# Side-chain changes in a nanobody against uroporphyrin-III C-methyltransferase

The nanobody covered a mostly helical surface of bacterial uroporphyrin-III C-methyltransferase, where alanines and an isoleucine lay among charged side chains, together with an adjoining arginine-rich loop. All structures and outcomes were computed rather than measured, with binding assessed from the modelled interfaces.

Target sequence: MAKRSPRISITRAYAAAKAAAAGEYRVLVDRLWPRGVSKDSLHLDEWRKEIAPTAELRRWFGHREDRWDEFRIRYAAELAEKKDDLKELRSLPAKHHLVLLYGARDEEHNNAVVLRDVLLRRRIRKST

Starting nanobody sequence: QVQLVESGGGLVQAGGSLRLSCGASGTTSIPALMGWYRQASGKQRELVASILSGGTPYYADSVKGRFTISRDNAKNTVYLQMNSLKPEDTAVYYCKAVFITDPDIYLYWGQGTQVTVSS

Folding the sequences together gives this model.
């Protein structure tokens, strides 16, 4: 029997342009604002730029699937230095449905996937 | 109980070279990531170079072509070869090691070693 899991979902910003449902807490986790998306359309509660990968890491990854396993390691290492931010984000699912918003087109290989895995204490080195 | 010990810092004239070493002790695990950071007086600590256990390196733009990072996994040691040193490279250099023991991540820092590059 699994324990009650925290309610953390990830949603692409370009697909999330409608009013937030009751109980959602919506956080943009990209360093850059998604092009062509108005602030009002996202219904954000927060924009946490500092939780996003560094610009250097994002450019190095370049959304290359063959770099995905290495990206997970490098981004998880960056997140390990942000303990206070992680603690704050982990506290939200107790009272809210935490929704992580991201801009990348690849829904399986992006920073929000890694961040959710870290928040939920899932495996980091290799996904299977 | 993991300890990181840096060595190889010192005073060097501009254009000179230094080789930094950092050994990880107190573990048989191989760090997933090792790297070098530096902090000049009055500035924030910045990434200089890092290297994954598989050997893939990353370099800050300011050191590309001058610095080379490498690691010896058998010794749990990371190296930074610093060539063509400039006064701007003057800083305390810190070693960092990241261990991933899924789902946990452990970070360790060295005490730092001073590098001073004179004009």
């Amino acid at each position: 029997m699994a324990k009650r899991s925290p309610r953390i979902s990830i949603t692409r910003a370009y697909a999330a342009a409608k009013a937030a449902a009751a109980g959602e807490y919506r956080v943009l986790v990209d360093r850059l604002w998604p092009r062509g998306v108005s602030k009002d359309s996202l219904h954000l509660d927060e924009w946490r730029k500092e939780i996003a990968p560094t610009a250097e890491l994002r450019r190095w990854f370049g959304h290359r699937e063959d770099r995905w396993d290495e990206f997970r390691i490098r981004y998880a290492a960056e997140l390990a230095e942000k303990k206070d931010d992680l603690k704050e984000l982990r506290s939200l699912p107790a009272k809210h449905h935490l929704v992580l918003l991201y801009g990348a087109r690849d829904e399986e290989h992006n920073n929000a996937v890694v961040l959710r895995d870290v928040l939920l204490r899932r495996r980091i080195r290799k996904s299977t | 109980q993991v300890q990181l010990v840096e060595s190889g810092g010192g005073l060097v004239q501009a254009g000179g070279s230094l080789r930094l070493s950092c050994g990880a002790s107190g573990t048989t695990s191989i760090p997933a990531l090792m790297g070098w950071y530096r902090q000049a007086s009055g500035k924030q600590r910045e990434l200089v170079a890092s290297i994954l256990s598989g050997g893939t390196p990353y370099y800050a733009d300011s050191v590309k072509g001058r610095f080379t990072i490498s690691r010896d996994n058998a010794k749990n040691t990371v190296y930074l070869q610093m060539n063509s040193l400039k006064p701007e490279d003057t800083a305390v250099y810190y070693c960092k090691a990241v261990f991933i023991t899924d789902p946990d991540i452990y970070l360790y820092w060295g005490q730092g070693t001073q590098v001073t590059v004179s004009s």

Residues were numbered sequentially along each chain, without an antibody numbering scheme. Each trial altered the parent sequence, meaning the best design up to that point.

## Trial 1: leucine 33 to tyrosine, serine 53 to leucine, proline 57 to valine

Predicted affinity following these changes decreased from that of the parent sequence. Tyr33 rested against target Ala77, which leucine had only grazed, while Leu53 and Val57 found no stable partner. The binder shifted, losing the backbone hydrogen bond from its Thr56 to target Arg74 and the contacts of its Ile100 with target Ile124 and Arg125. The changes were discarded.

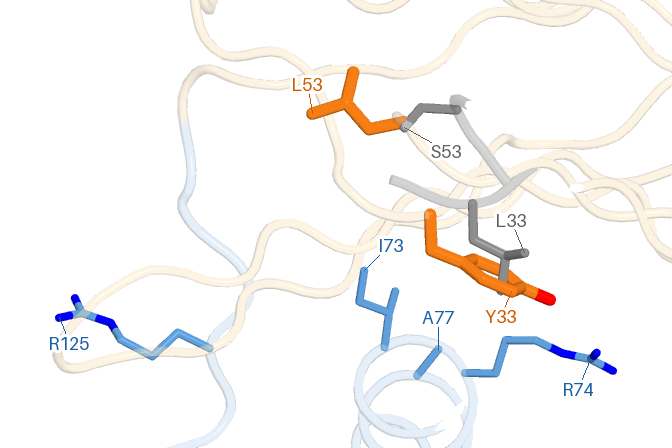
Leucine 33 to tyrosine and serine 53 to leucine, with old side chains gray, new ones orange, and target Ile73, Arg74, Ala77 and Arg125 blue. Each close-up shows one of several predicted models, with close polar atoms joined by dashes; the text counts only contacts that most of the models share.

## Trial 2: threonine 56 to lysine, isoleucine 105 to asparagine, leucine 107 to glycine

Relative to the parent sequence, this variant was predicted to bind worse and was dropped. Lys56 formed a salt bridge with target Glu70 but lacked threonine's hydrogen bonds to Glu70 and Arg74. Polar Asn105 and tiny Gly107 gave up the packing against target Ala76, Ala80 and Glu81, and the binder moved. The new charge pair apparently could not offset these losses.

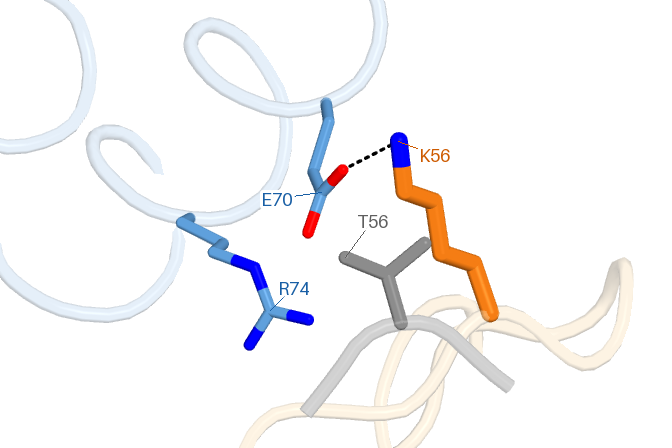
Threonine 56 to lysine, beside target Glu70 and Arg74.

## Trial 3: leucine 52 to tyrosine, threonine 56 to lysine

Compared with the parent sequence, this pair came out worse in modelled binding and was not kept. Leu52 had lain against target Glu70, Ile73 and Arg74, whereas the larger tyrosine lost Arg74. Lys56 only brushed the target, leaving threonine's hydrogen bonds unreplaced. Binder Leu33 and Tyr58 gained contact with target Arg74, but binder Ile100 lost its hold on the loop.

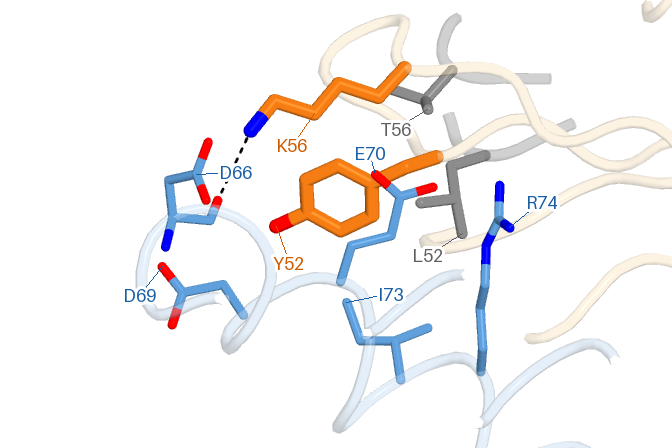
Leucine 52 to tyrosine and threonine 56 to lysine, near target Asp66, Glu70, Ile73 and Arg74.

## Trial 4: serine 53 to asparagine, aspartate 104 to serine

The variant's expected affinity was similar to that of the parent sequence, which was retained. Ser53 and Asp104 had only skimmed target Arg125 and Arg121, respectively, and their replacements made no lasting contact. Exchanging polar residues at the rim presumably left little to gain or lose.

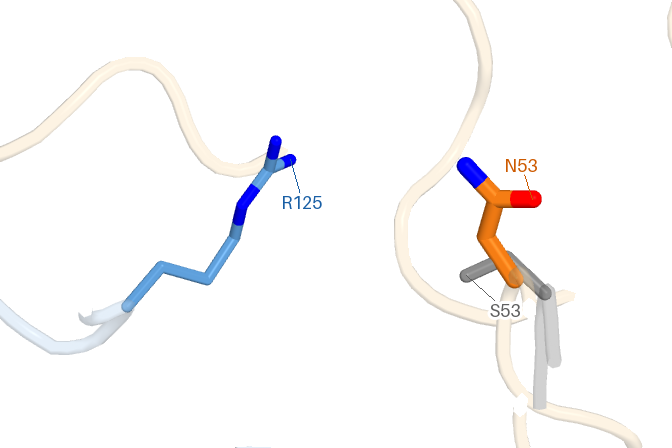
Serine 53 to asparagine, with target Arg125.

## Trial 5: threonine 56 to tryptophan, tyrosine 58 to lysine, aspartate 102 to glutamine

Computed affinity fell after these changes, so the parent sequence stood. Trp56 kept the backbone bond to target Arg74 but lost the hydrogen bond to Glu70. Gln102 still touched target Arg123, without aspartate's bonds to the backbone of Ile124 and Arg125. New salt bridges, from binder Lys58 to target Glu56 and binder Asp104 to target Arg121, seemingly did not compensate.

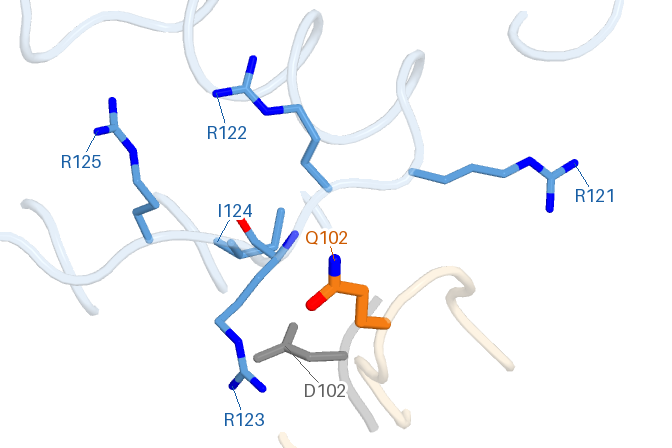
Aspartate 102 to glutamine, along the target loop from Arg121 to Arg125.

## Trial 6: threonine 56 to serine, tyrosine 58 to phenylalanine

Against the parent sequence, this pair was predicted to bind far worse and was rejected. Position 56, which had bonded to target Glu70 and Arg74, lost a methyl group, and position 58, which had grazed target Glu56 and Arg74, lost a hydroxyl. The variant could not be placed reliably on the target, so contacts could not explain the large decline.

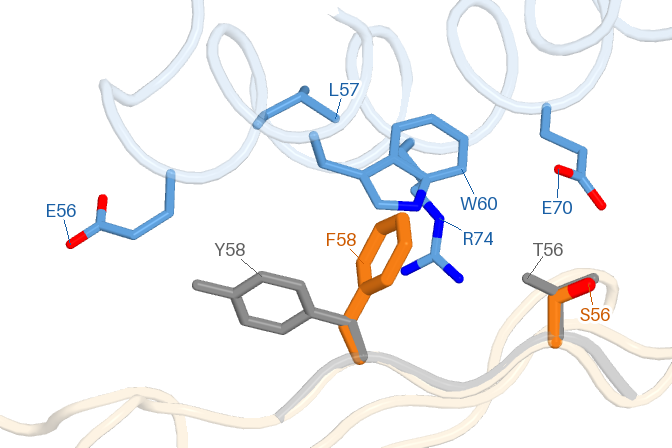
Tyrosine 58 to phenylalanine and threonine 56 to serine, overlaid on the parent's pose near target Glu56, Trp60, Glu70 and Arg74.

## Trial 7: threonine 56 to serine, isoleucine 105 to valine

In the computed comparison with the parent sequence, this pair came out better. Ser56 preserved the hydrogen bond to target Glu70 and the backbone bond to Arg74, shedding only threonine's packing against Glu70. Val105 remained against target Ala80 but no longer reached Ala76. Both smaller residues conserved their predecessors' chemistry, though the contacts did not explain the gain. Both changes were carried forward.

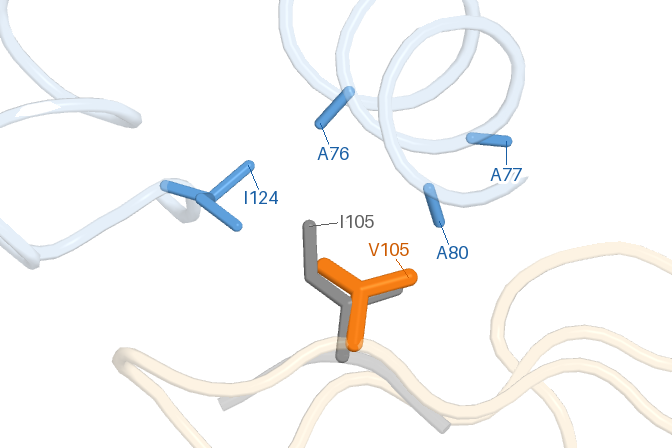
Isoleucine 105 to valine, with target Ala76, Ala77, Ala80 and Ile124.

## Trial 8: serine 56 to lysine, proline 103 to threonine

This variant's predicted affinity was far lower than that of the parent sequence, and it was set aside. Lys56 traded serine's hydrogen bonds, including the backbone bond to target Arg74, for packing and a salt bridge with Glu70. Thr103 kept proline's contact with target Arg121 but not Arg122, and binder Asp102 lost contacts with target Arg123 and Ile124. With both regions disturbed, neither change could be singled out.

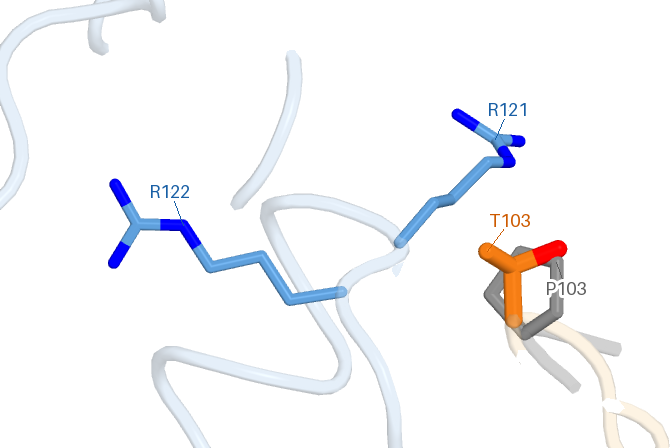
Proline 103 to threonine, beside target Arg121 and Arg122.

## Trial 9: serine 50 to aspartate, isoleucine 100 to leucine, proline 103 to glycine

Modelled affinity decreased with these changes, leaving the parent sequence in place. Asp50 turned a hydrogen bond with target Arg74 into a salt bridge. Leu100 held target Ile73 and Ile124 but lost Arg125, Gly103 scarcely reached the arginines that proline had covered, and binder Asp102 lost loop contacts. A looser fit against the loop may have outweighed the added charge pair.

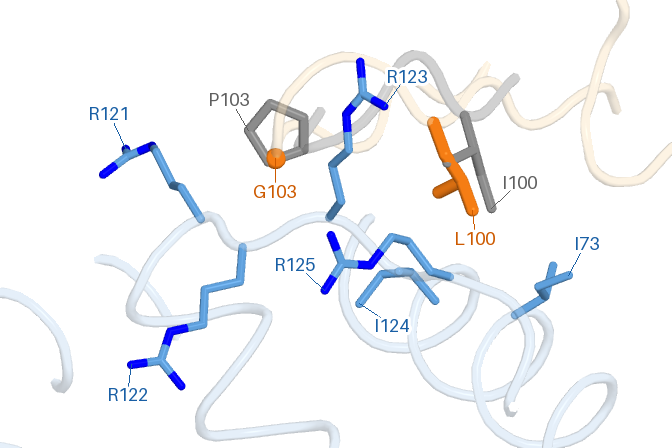
Isoleucine 100 to leucine and proline 103 to glycine, with target Ile73 and Arg121 to Arg125.

## Trial 10: alanine 32 to leucine, tyrosine 58 to isoleucine, valine 105 to phenylalanine

Relative to the parent sequence, this variant was expected to bind about equally well and was not adopted. Leu32 settled against target Ile73, Ile58 added target Arg74 to the existing Trp60 contact, and Phe105 spread from target Ala80 onto Ala76, Ala77 and Ile124. However, binder Val98 lost target Ala77, and binder Ile100 lost target Ile73 and Ile124. The bulkier residues appeared mainly to take over surface already occupied by their neighbours.

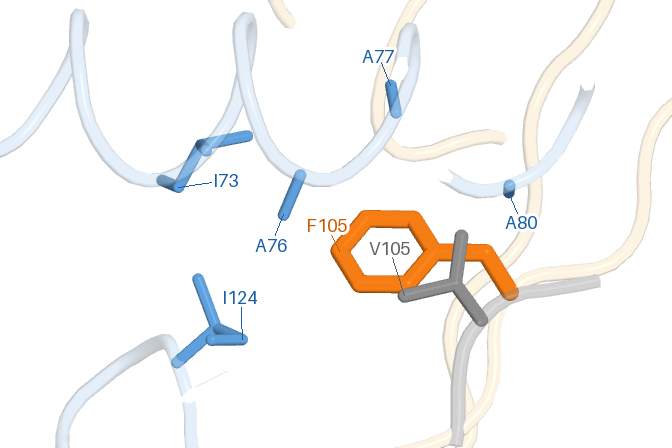
Valine 105 to phenylalanine, among target Ile73, Ala76, Ala77, Ala80 and Ile124.

## Trial 11: proline 103 to threonine, leucine 107 to alanine

Set against the parent sequence, this pair gave better predicted binding. Thr103 only grazed target Arg121, and Ala107 only grazed target Ala80 and Glu81, where their predecessors had fitted closely. Binder Lys96 gained packing against target Glu81 and a hydrogen bond to the Ala77 backbone, perhaps because alanine left it room, while binder Leu33 met target Arg74. Binder Asp102 lost the same contacts as in trial 8, suggesting that those losses alone had not caused that decline. Both changes were carried forward.

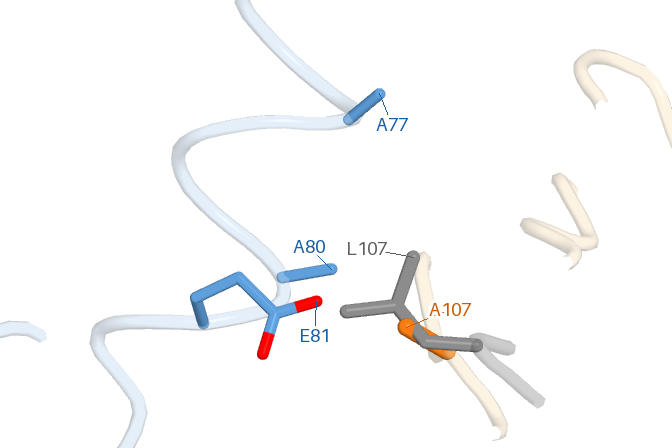
Leucine 107 to alanine, near target Ala77, Ala80 and Glu81.

## Trial 12: proline 57 to aspartate, lysine 96 to histidine

The variant's computed affinity was similar to that of the parent sequence, which was kept. Position 57 remained marginal to the interface. His96 replaced lysine's salt bridge and packing at target Glu81 with a hydrogen bond, and lost the bond to Ala77. A hydrogen-bonding partner may therefore have sufficed for this glutamate.

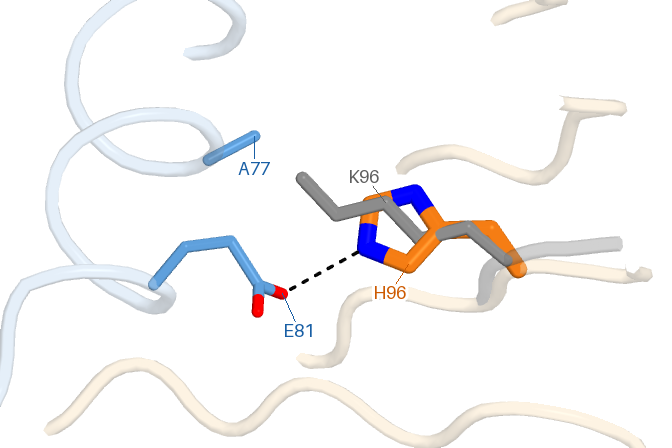
Lysine 96 to histidine, with target Ala77 and Glu81.

## Trial 13: serine 53 to lysine, tyrosine 58 to phenylalanine, aspartate 104 to methionine

Expected affinity dropped below that of the parent sequence, and the changes were discarded. Lys53 found no stable partner, while Phe58 extended from target Trp60 onto Glu56 and Arg74. Met104 lay against target Arg121 but could not reproduce aspartate's salt bridge, and binder Asp61 came close to the similarly charged target Glu56. Poorer charge matching plausibly outweighed the extra packing.

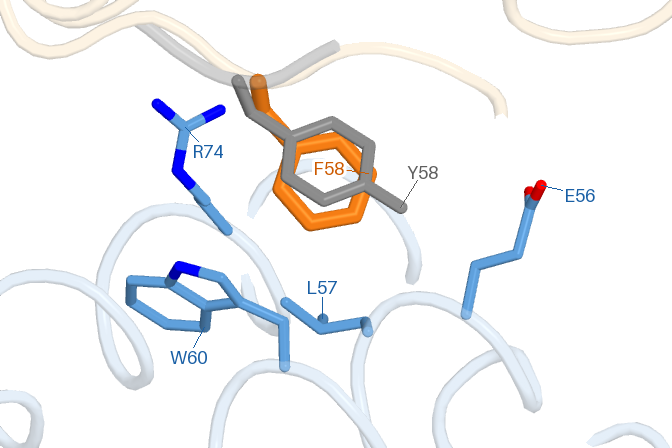
Tyrosine 58 to phenylalanine, beside target Glu56, Leu57, Trp60 and Arg74.

## Trial 14: leucine 33 to proline, serine 56 to asparagine, proline 57 to leucine

Relative to the parent sequence, this variant was predicted to bind far worse and was dropped. Binder Leu33 and Ser56 had both engaged target Arg74, with Pro57 at its fringe. No dependable arrangement of the new complex emerged. Adding one proline and removing another might have distorted the binding loops, but no contacts were available to check this.

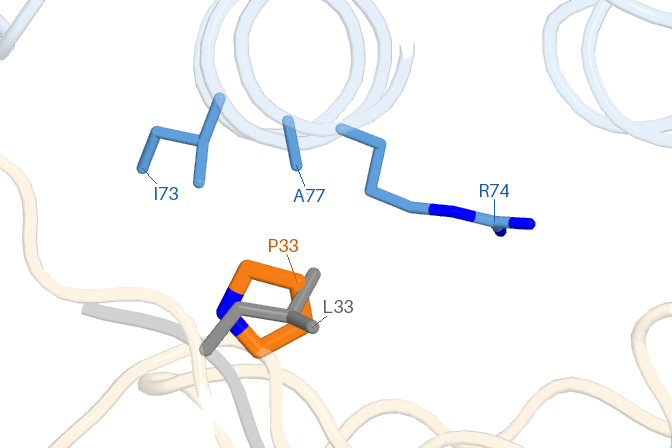
Leucine 33 to proline, with target Ile73, Arg74 and Ala77.

## Trial 15: serine 53 to phenylalanine, serine 56 to glycine

In modelled binding, this pair fared far worse than the parent sequence and was rejected. Gly56 retained the backbone bond to target Arg74 but had no side chain for Glu70. Phe53 lost serine's faint contact with target Arg125 and gained nothing. An unengaged glutamate and an exposed aromatic ring may both have contributed, although the contacts hardly accounted for so large a loss.

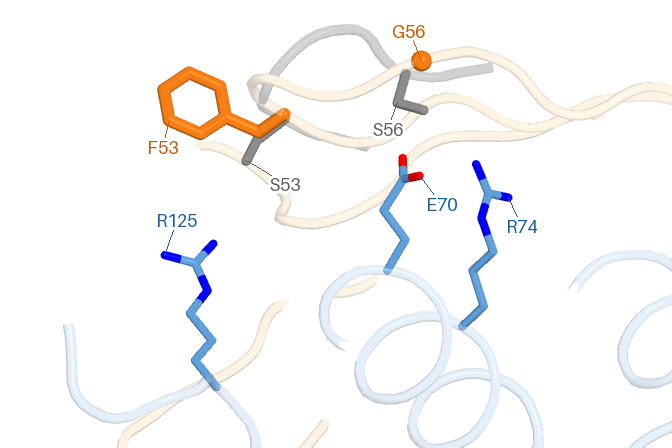
Serine 56 to glycine and serine 53 to phenylalanine, with target Glu70, Arg74 and Arg125.

## Trial 16: tyrosine 58 to lysine, isoleucine 100 to valine, alanine 107 to glycine

This variant's predicted affinity was far lower than that of the parent sequence, which stayed in place. Lys58 left target Trp60 for Arg74, the shorter Val100 no longer reached target Ile73, and Gly107 merely skimmed target Ala80. Binder Leu33 lost target Arg74, binder Lys96 its bond to target Ala77, and binder Asp102 a salt bridge with target Arg123. Reduced cover of hydrophobic surface was a likely contributor.

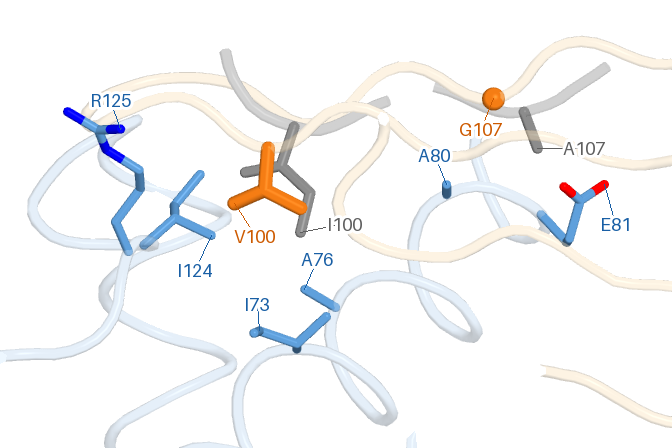
Isoleucine 100 to valine and alanine 107 to glycine, near target Ile73, Ala80, Glu81, Ile124 and Arg125.

## Trial 17: alanine 32 to serine, serine 56 to lysine, tyrosine 106 to asparagine

Predicted affinity following these changes increased over that of the parent sequence. Lys56 lay against target Glu70 in place of serine's hydrogen bond and, unlike earlier lysines here, preserved the backbone bond to Arg74. Ser32 and Asn106 stayed peripheral. Binder Asp102 exchanged its salt bridge with target Arg123 for a main-chain bond with Ile124, binder Thr103 settled against target Arg121, and binder Lys96 lost its bond to target Ala77. No single change could be credited, and all three were kept.

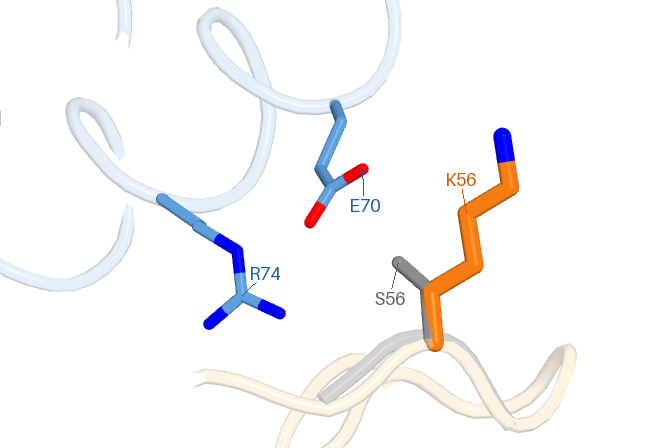
Serine 56 to lysine, beside target Glu70 and Arg74.

## The resulting design and the target's preferences

The best design came from trial 17 and was predicted to bind far better than the starting nanobody, from which it differed by Ser32, Lys56, Thr103, Val105, Asn106 and Ala107. Its interface was modelled with confidence.

Final sequence: QVQLVESGGGLVQAGGSLRLSCGASGTTSIPSLMGWYRQASGKQRELVASILSGGKPYYADSVKGRFTISRDNAKNTVYLQMNSLKPEDTAVYYCKAVFITDTDVNAYWGQGTQVTVSS

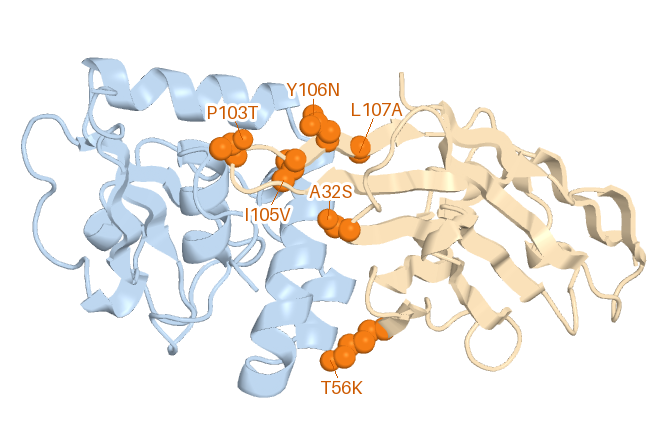
The whole final complex, with the target pale blue, the binder pale orange and side chains differing from the start as orange spheres.

The predictions favored a binder that surrounded target Arg74 with leucines at 33 and 52, a hydrogen bond from Ser50 and another from the backbone of position 56. Every improvement kept that backbone bond together with a contact to target Glu70, though these did not guarantee a gain. Moderate aliphatic side chains at binder positions 98, 100 and 105 suited target Ile73, Ala76, Ala77, Ala80 and Ile124, while binder Tyr58 covered target Trp60. Target Glu81 was served by binder Lys96 and Trp109, with a small alanine at 107 nearby. The target's basic loop was met by the backbone of binder Asp102, by Thr103 and by the charge of Asp104.

The predictions disfavored variants with glycine at binder positions 56, 103 or 107, a replacement for Leu33, Leu52 or Ile100, or a large side chain at 53, although each was tested only alongside other changes. They also gave no advantage to salt bridges or bulk gained at the expense of existing hydrogen bonds and hydrophobic contacts.